# Fitting a minibinder to a charged, partly oily transposase surface

This site on a Bradyrhizobium transposase mixes two kinds of chemistry. Arginines and lysines, which are comfortable in water, lie beside hydrophobic side chains that are better covered. A binder has to bury the oily parts without leaving nearby charges stranded.

The target sequence is: MLGKRKGTSTFVAVIDSPMRATIGSGNRILRTIRYTRHQLVLMRAQEKNRRSEADDRAMAERIGRLIEVLDSEIAEIEADIGALIKAEAEIADDAKLMRSLPGVGPVACMQLIAQMPELGRVGPKQLAALAGLAPFNVDSGAFRGKRKIAGGRKRVRDALYMAALNAIRRADPFKAFYARLRQAGKPAKLALIAVARKLLTVLNAMMRDRKPYLQTKPT

The starting design, a helical minibinder of 92 residues, is: DEEDEEDEESDKVIAKYVKLFRKQFDKALKNYRAARKKNGKKGDKELLEKFEDEIIEALLELYKHLVKNGVDEDEADEVQQFQFKEMQEELE

This is the structural model for those sequences.
């Protein structure tokens, strides 16, 4: 049961499910771990009773050492439960913020959470470079090669392309910006990259400030 | 319940328009590859851009059709993004 060190990976895999059901799957893992804790607590109670009934001091000492092992195992599983609850809440909060930006759907959101922890923590120029969205560098083979060295940044770039695709069908400003670039003769892929850069900049500010898009749009 | 029945109808609409989109993609890809073979590697950038323009517009139309036919916007977003990802993998 504890043979896999994939609690966080399992939790992320659950989050990759449809957003409307994502947190429910994490709750099943948490229920399983809580049940295991309950069993350990019952075992400890049984051993405490046997210790109190033992007439042999050597046996009582052996039972006491077993109780100490159970104490340690219970403490570790309680820490694991706490970590799972905290991680689930943090992911849900981040997802809610990211999903407030037009164009960021459930799939793109989960990819950004998993693959770009820098959001809200670095400047927008550094983010664009890390995501492979810097101007003119996207068309260069040399820069594309360096982005592949980073590995997980391809999935960020793909998520932002998909978010841009969704954003240009919604209300302005992204739709109008894309249309203007297309009317100027820019290929659709390059126009989408420009939209993706705008989305990334806004998303970074939203995550830094912990403010939803609609509530940060006074202008 | 009623939510399960709506999901079945949405799945049927999704399957219909994804199939139409896939036919558009396969045709555009075939035309791109044929034109690429005729022109060699010269002009490939322009041929690729034309192909990508057609596919991006088709993806926009896919989303539009799904929503107009009653598919939830979040689900239509997921379908569109999945198709875009699958097609990028096919081109690699």
């Amino acid at each position: 049961m504890l043979g896999k060190r994939k609690g966080t990976s399992t939790f992320v895999a659950v989050i990759d499910s449809p957003m409307r059901a994502t947190i429910g799957s994490g709750n099943r893992i948490l229920r399983t771990i809580r049940y295991t804790r309950h069993q350990l607590v019952l075992m400890r109670a049984q051993e405490k009773n046997r210790r109190s009934e033992a007439d042999d001091r050597a046996m009582a000492e052996r039972i006491g050492r077993l109780i100490e092992v159970l104490d340690s195992e219970i403490a570790e599983i309680e820490a694991d439960i706490g970590a799972l609850i905290k991680a689930e809440a943090e992911i849900a909060d981040d997802a809610k913020l990211m999903r407030s930006l037009p164009g960021v759907g459930p799939v793109a959101c989960m990819q950004l959470i998993a693959q770009m922890p820098e959001l809200g923590r670095v400047g927008p120029k550094q983010l664009a470079a890390l995501a492979g969205l810097a101007p003119f560098n996207v068309d260069s083979g040399a820069f594309r090669g360096k982005r592949k060295i980073a590995g997980g940044r391809k999935r960020v770039r793909d998520a932002l392309y998909m978010a841009a695709l969704n954003a240009i069908r919604r209300a302005d400003p992204f739709k109008a910006f894309y249309a203007r670039l297309r009317q100027a003769g820019k290929p659709a892929k390059l126009a989408l990259i420009a939209v993706a850069r705008k989305l990334l900049t806004v998303l970074n500010a939203m995550m830094r400030d912990r403010k939803p898009y609609l509530q940060t749009k006074p202008t | 319940d009623e939510e399960d029945e709506e999901d079945e109808e949405s799945d049927k609409v999704i399957a219909k328009y994804v199939k139409l989109f896939r036919k558009q993609f396969d045709k555009a890809l075939k035309n791109y590859r044929a034109a690429r073979k005729k022109n060699g590697k010269k002009g490939d950038k322009e041929l690729l851009e034309k192909f990508e323009d057609e596919i991006i517009e088709a993806l926009l139309e896919l989303y539009k059709h799904l929503v107009k036919n009653g598919v939830d916007e979040d689900e239509a977003d997921e379908v569109q993004q999945f198709q875009f990802k699958e097609m990028q993998e096919e081109l690699e």

Every structure and binding effect described here is inferred by computation, and none has been observed in an experiment. Each step swaps one or two binder residues in the current lead, the best design so far. Partner residues on the transposase are marked as the target's.

## The rim of the interface

Step 1. What happens with E49M in helix 2 and K85A in helix 3?

Result: By the model, the variant is less likely to bind, and the starting design stays. E49 had rested against target P187, while K85 had no stable partner. The variant cannot be placed reliably, so neither swap can be singled out.

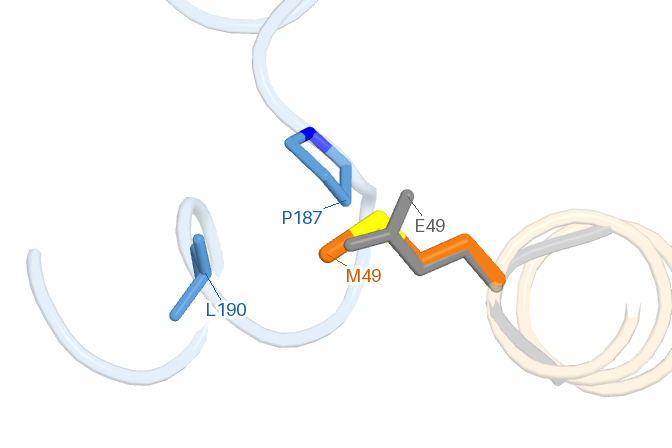
E49M near target P187 and L190, with the old side chain gray, the new one orange and target residues blue. Throughout, dashed lines are the polar contacts of just the one model drawn; the discussion ignores those that don't recur across predictions.

Step 2. How does E49D fare alone?

Result: The predicted chance of binding is about the same, and the swap is not kept. The shorter acid still touches target P187, and as the binder shifts, its Q81 meets target V107. Either acid appears to serve here.

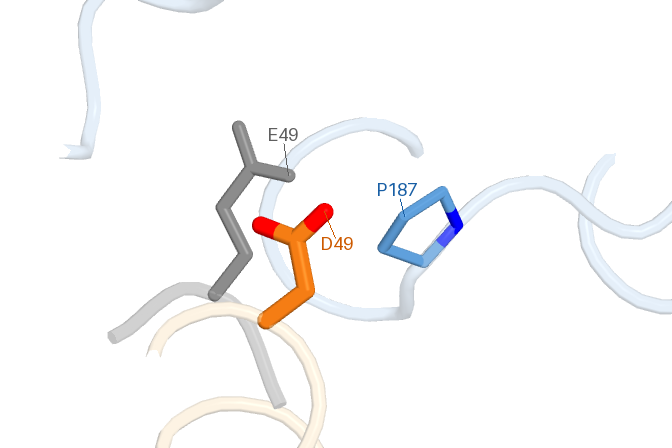
E49D beside target P187.

Step 3. What does Q88G, late in helix 3, do?

Result: The model finds binding about as likely as before, so Q88 stays. Glutamine had only brushed target D158, and glycine makes no lasting contact. That light touch seems to matter little at this stage.

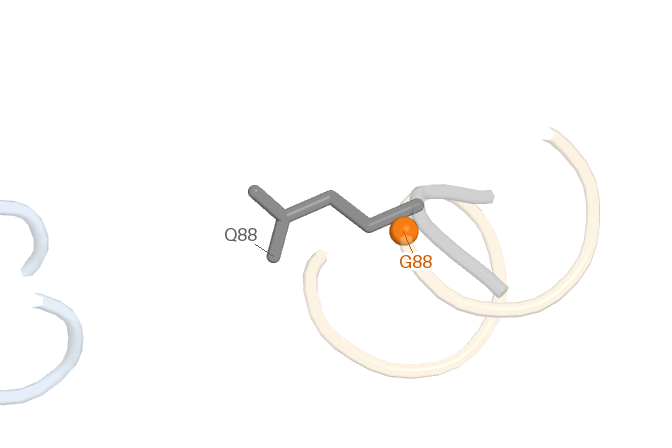
Q88G, with no target residue near enough to draw.

Step 4. What follows from D53E in helix 2?

Result: This design is more likely to bind, by the model, and becomes the current lead. Both acids form a salt bridge with target R182, but glutamate packs against target A188 where aspartate hydrogen-bonded to its backbone.

The binder also moves: its Q81 gains target V107, its F84 gains target D158, and its L60 leaves target I168. The extra methylene may preserve the salt bridge while letting helix 3 settle better.

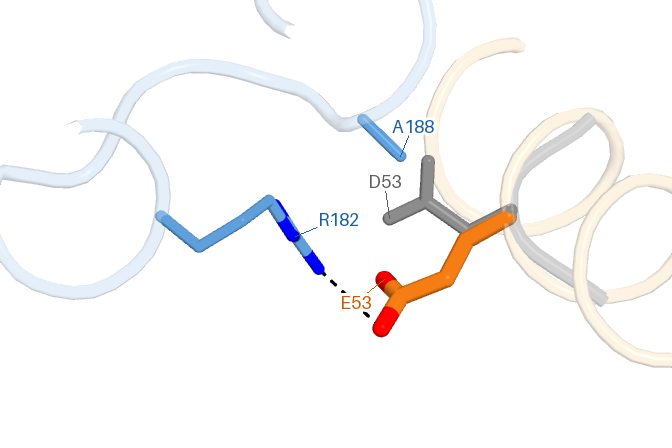
D53E with target R182 and A188.

Step 5. How does K85L in helix 3 turn out?

Result: The model rates binding far less likely, and K85 is retained. The lysine had no regular partner, and the leucine variant has no dependable placement, so contacts do not explain the drop. Lysine may help offset the binder's many acids.

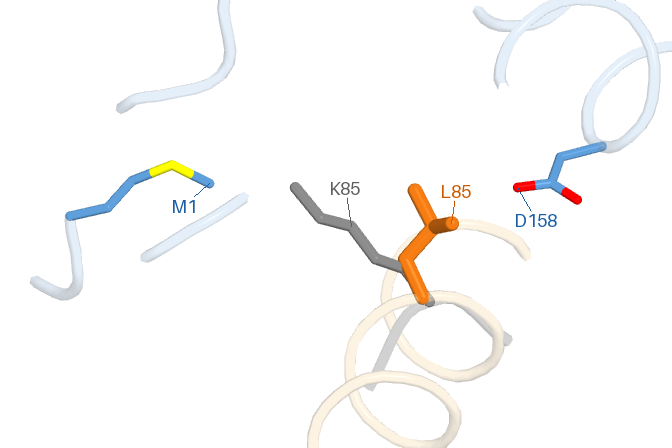
K85L near target M1 and D158.

## The inner faces of helices 2 and 3

Step 6. What comes of pairing L59M in helix 2 with F84Y in helix 3?

Result: Binding becomes more likely in the model, and both swaps enter the current lead. Leucine had touched target L165, and the longer, flexible methionine covers target M162 as well. Tyrosine keeps phenylalanine's packing on target D158, Y161 and M162, and adds a hydrogen bond to that aspartate. Both changes suit an oily patch with a polar edge, though their contributions cannot be separated.

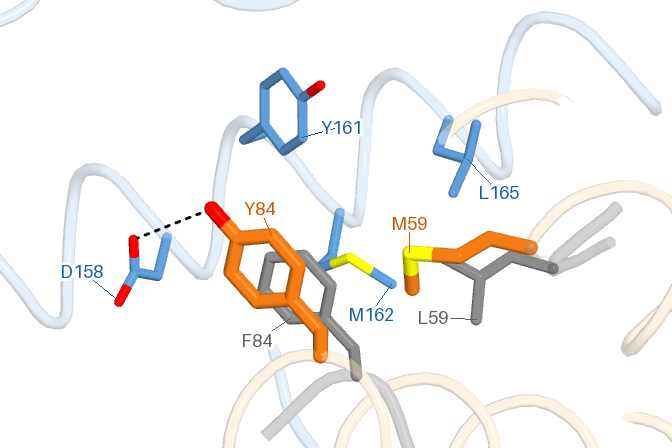
L59M and F84Y among target D158, Y161, M162 and L165.

Step 7. What about E52R in helix 2 with D77E in helix 3?

Result: The pair is much less likely to bind, by the model, and is dropped. E52 had formed a salt bridge with target K189, and D77 a hydrogen bond with target N166. No trustworthy arrangement emerges for the variant. Arginine facing lysine could be repulsive, but the longer acid at 77 may also contribute.

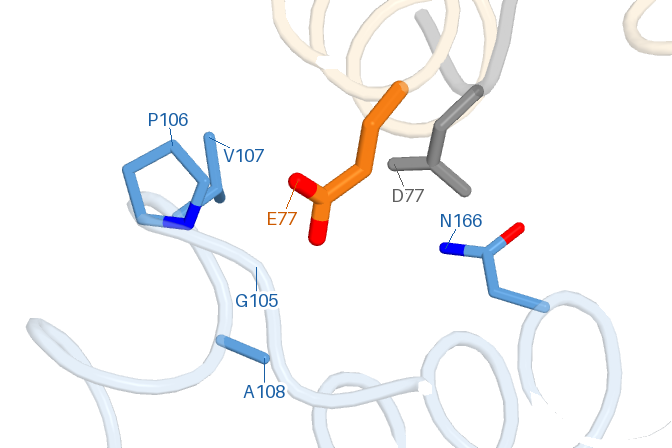
D77E near target P106, V107 and N166.

Step 8. How do L60P in helix 2 and E78V in helix 3 fare?

Result: The modelled likelihood of binding falls sharply, and neither is kept. L60 had lain against target L165 and R169, while E78 grazed target V107. The model cannot settle on a complex. Proline lacks the backbone NH that a helix uses for hydrogen bonding, making it a plausible cause, although valine is also a poor helix former.

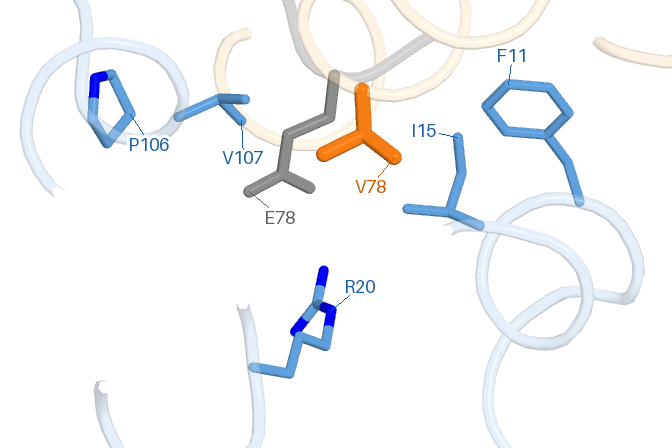
E78V near target P106 and V107.

## Acidic positions and the periphery

Step 9. What does E53D do in the current lead?

Result: The design is far less likely to bind, according to the model, so E53 stays. Aspartate holds the salt bridge to target R182 and trades packing on target A188 for a bond to its backbone, while the binder shifts. As in step 4, the longer reach seems to be worth more than that hydrogen bond.

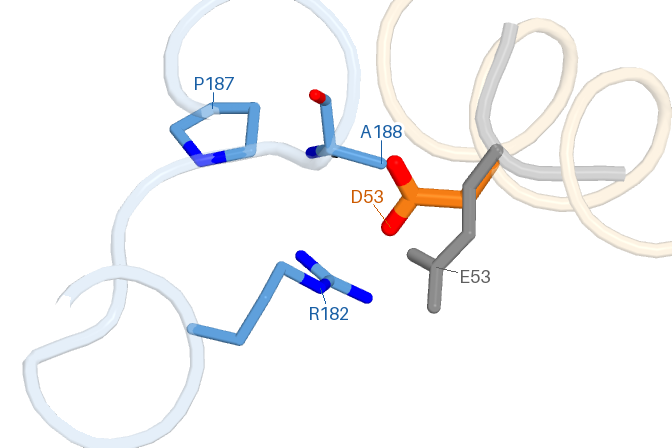
E53D beside target R182, P187 and A188.

Step 10. And if E53D comes with F82A in helix 3?

Result: By the model, binding is less likely than for the current lead, and both are set aside. D53 pairs with target R182 and both packs and hydrogen-bonds at target A188. Binder E52 picks up target F136, while neither residue at 82 holds a contact. The loss is smaller than with E53D alone, perhaps because F82A indirectly changes how the binder sits.

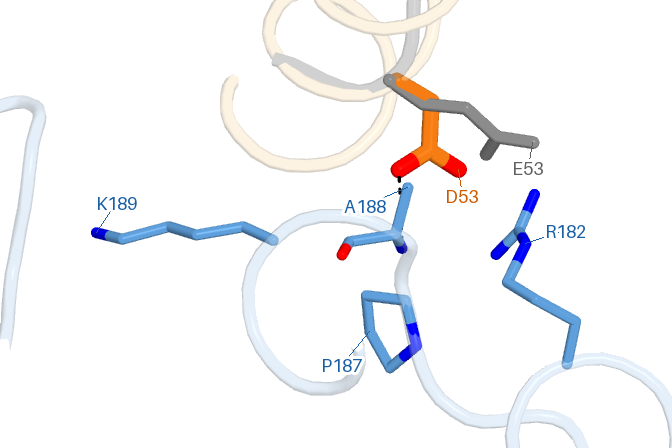
E53D among target R182, P187, A188 and K189.

Step 11. What is the effect of K64D in helix 2?

Result: Predicted binding is essentially level, and K64 remains. Lysine had no consistent partner, whereas aspartate forms a salt bridge with target R169. Binder D77 also reaches target P106. The new ion pair may barely repay the cost of displacing water from its charges.

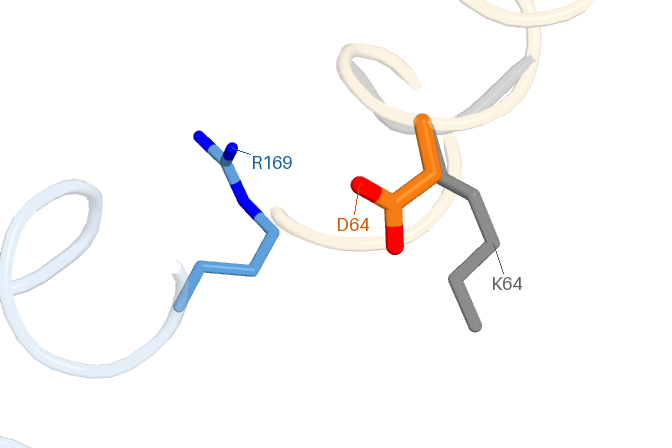
D64 from the K64D swap, beside target R169.

Step 12. How do D11F in helix 1 and E78D in helix 3 turn out?

Result: The model makes this variant far less likely to bind, and it is discarded. Position 11 has no stable target contact before or after, and either acid at 78 only skims target V107. The binder shifts, but these contacts leave the loss unexplained.

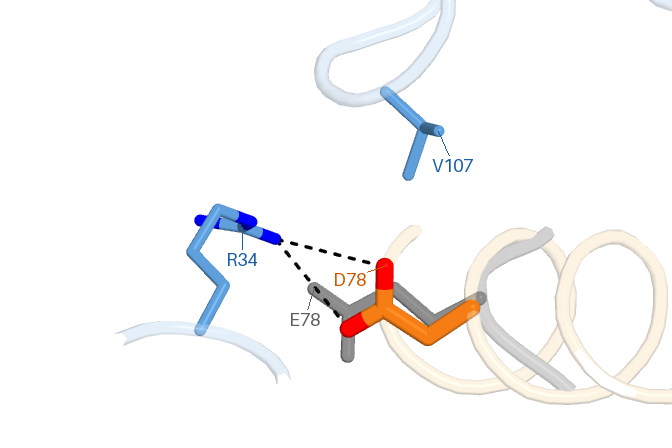
E78D near target R34 and V107.

## Around the target's M162

Step 13. What happens with Y63M in helix 2 and Q80R in helix 3?

Result: Together they make binding more likely, by the model, and the current lead takes both. Tyrosine had packed on target R169 and hydrogen-bonded to target R170, while methionine only brushes target N166. Arginine keeps glutamine's contact with target M162, extends to target L165 and hydrogen-bonds to target N166. Its long stem and polar tip plausibly suit this mixed surface, but neither swap is tested alone.

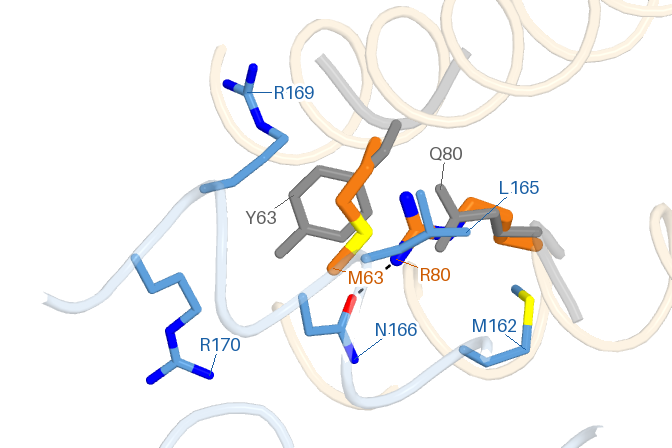
Y63M and Q80R with target M162, L165, N166, R169 and R170.

Step 14. What does Q81F in helix 3 bring?

Result: The model judges this design more likely to bind, and it becomes the current lead. Glutamine had touched target V107 and M162. The ring keeps both and adds target A108, Q111, D158 and A159, apparently filling a largely nonpolar hollow. Binder Y84 also recovers its hydrogen bond to target D158, which had lapsed.

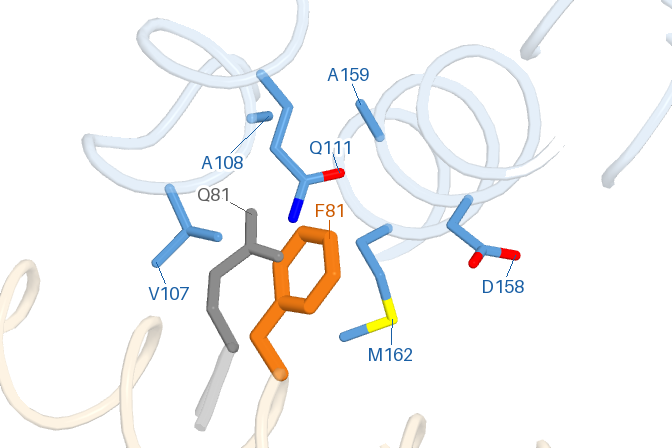
Q81F among target V107, A108, Q111, D158, A159 and M162.

Step 15. How do F81L and K85R, both in helix 3, fare?

Result: Binding is much less likely in the model, so neither is adopted. Leucine loses the ring's contacts with target A108, Q111 and A159, and binder Y84 loses its bond to target D158. R85, unlike the unpartnered lysine, forms a salt bridge with that aspartate and bonds to the backbone of target R155. Leucine may underfill the hollow, and arginine may compete with Y84.

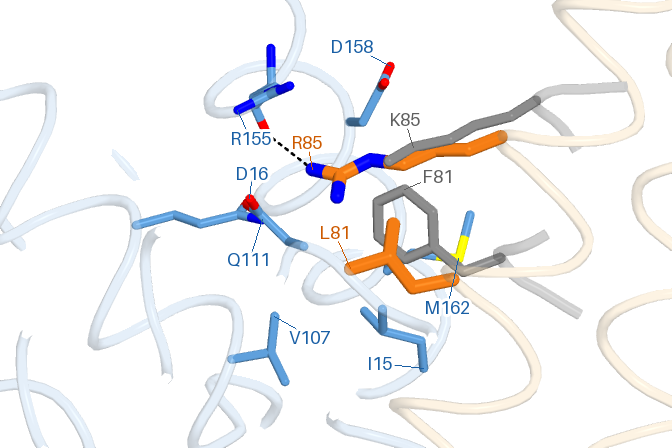
F81L and K85R near target V107, Q111, R155, D158 and M162.

Step 16. What follows from M59F in helix 2 with F81K in helix 3?

Result: By the model, this pair is far less likely to bind, and the current lead stands. M59 had covered target M162 and L165, and F81 had occupied the hollow. The variant has no reliable placement. Burying lysine's charge could be costly, and a rigid ring at 59 might crowd its neighbours.

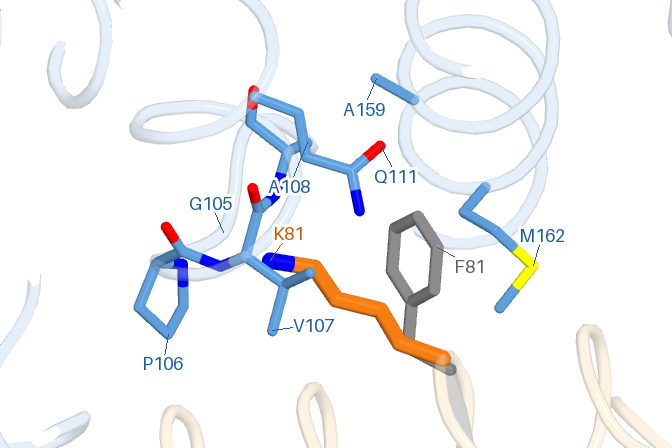
F81K near target V107, A108, Q111, A159 and M162.

## What this surface asks of a binder

The best design comes from step 14 and carries D53E, L59M, Y63M, Q80R, Q81F and F84Y. The model places it confidently and rates it far more likely to bind than the start.

Its sequence is: DEEDEEDEESDKVIAKYVKLFRKQFDKALKNYRAARKKNGKKGDKELLEKFEEEIIEAMLELMKHLVKNGVDEDEADEVRFFQYKEMQEELE

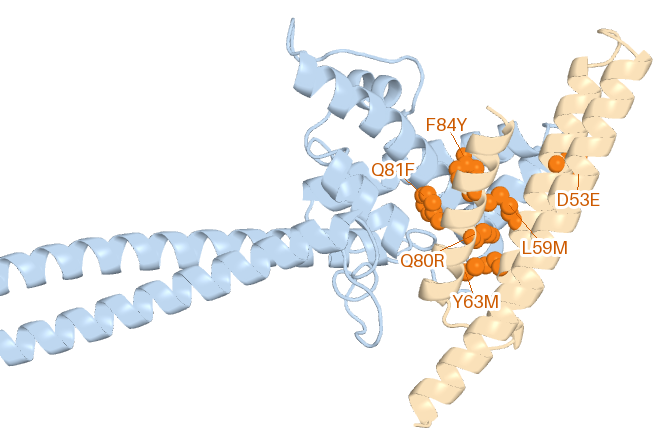
The final complex, with the target pale blue, the binder pale orange and side chains that differ from the start as orange spheres.

The predictions favor a hydrophobic centre. Binder F81 supplies a broad ring between target V107 and M162, while I56, M59 and L60 cover the stretch from target L192 to M162. At its borders, side chains that both pack and hydrogen-bond appear to fit: binder Y84 at target D158, and binder R80 at target N166.

Around that centre, the favored design sets acids against positive charges. Binder E52 meets target K189, E73 meets target R169 and R170, and D74 meets target R99. Opposite target R182, binder position 53 does better with glutamate than aspartate.

The predictions argue against shortening E53 or putting leucine at 85. Paired swaps also warn, less conclusively, against proline at 60, a positive charge at 52, and a smaller or charged residue at 81. An added salt bridge does not by itself ensure better predicted binding.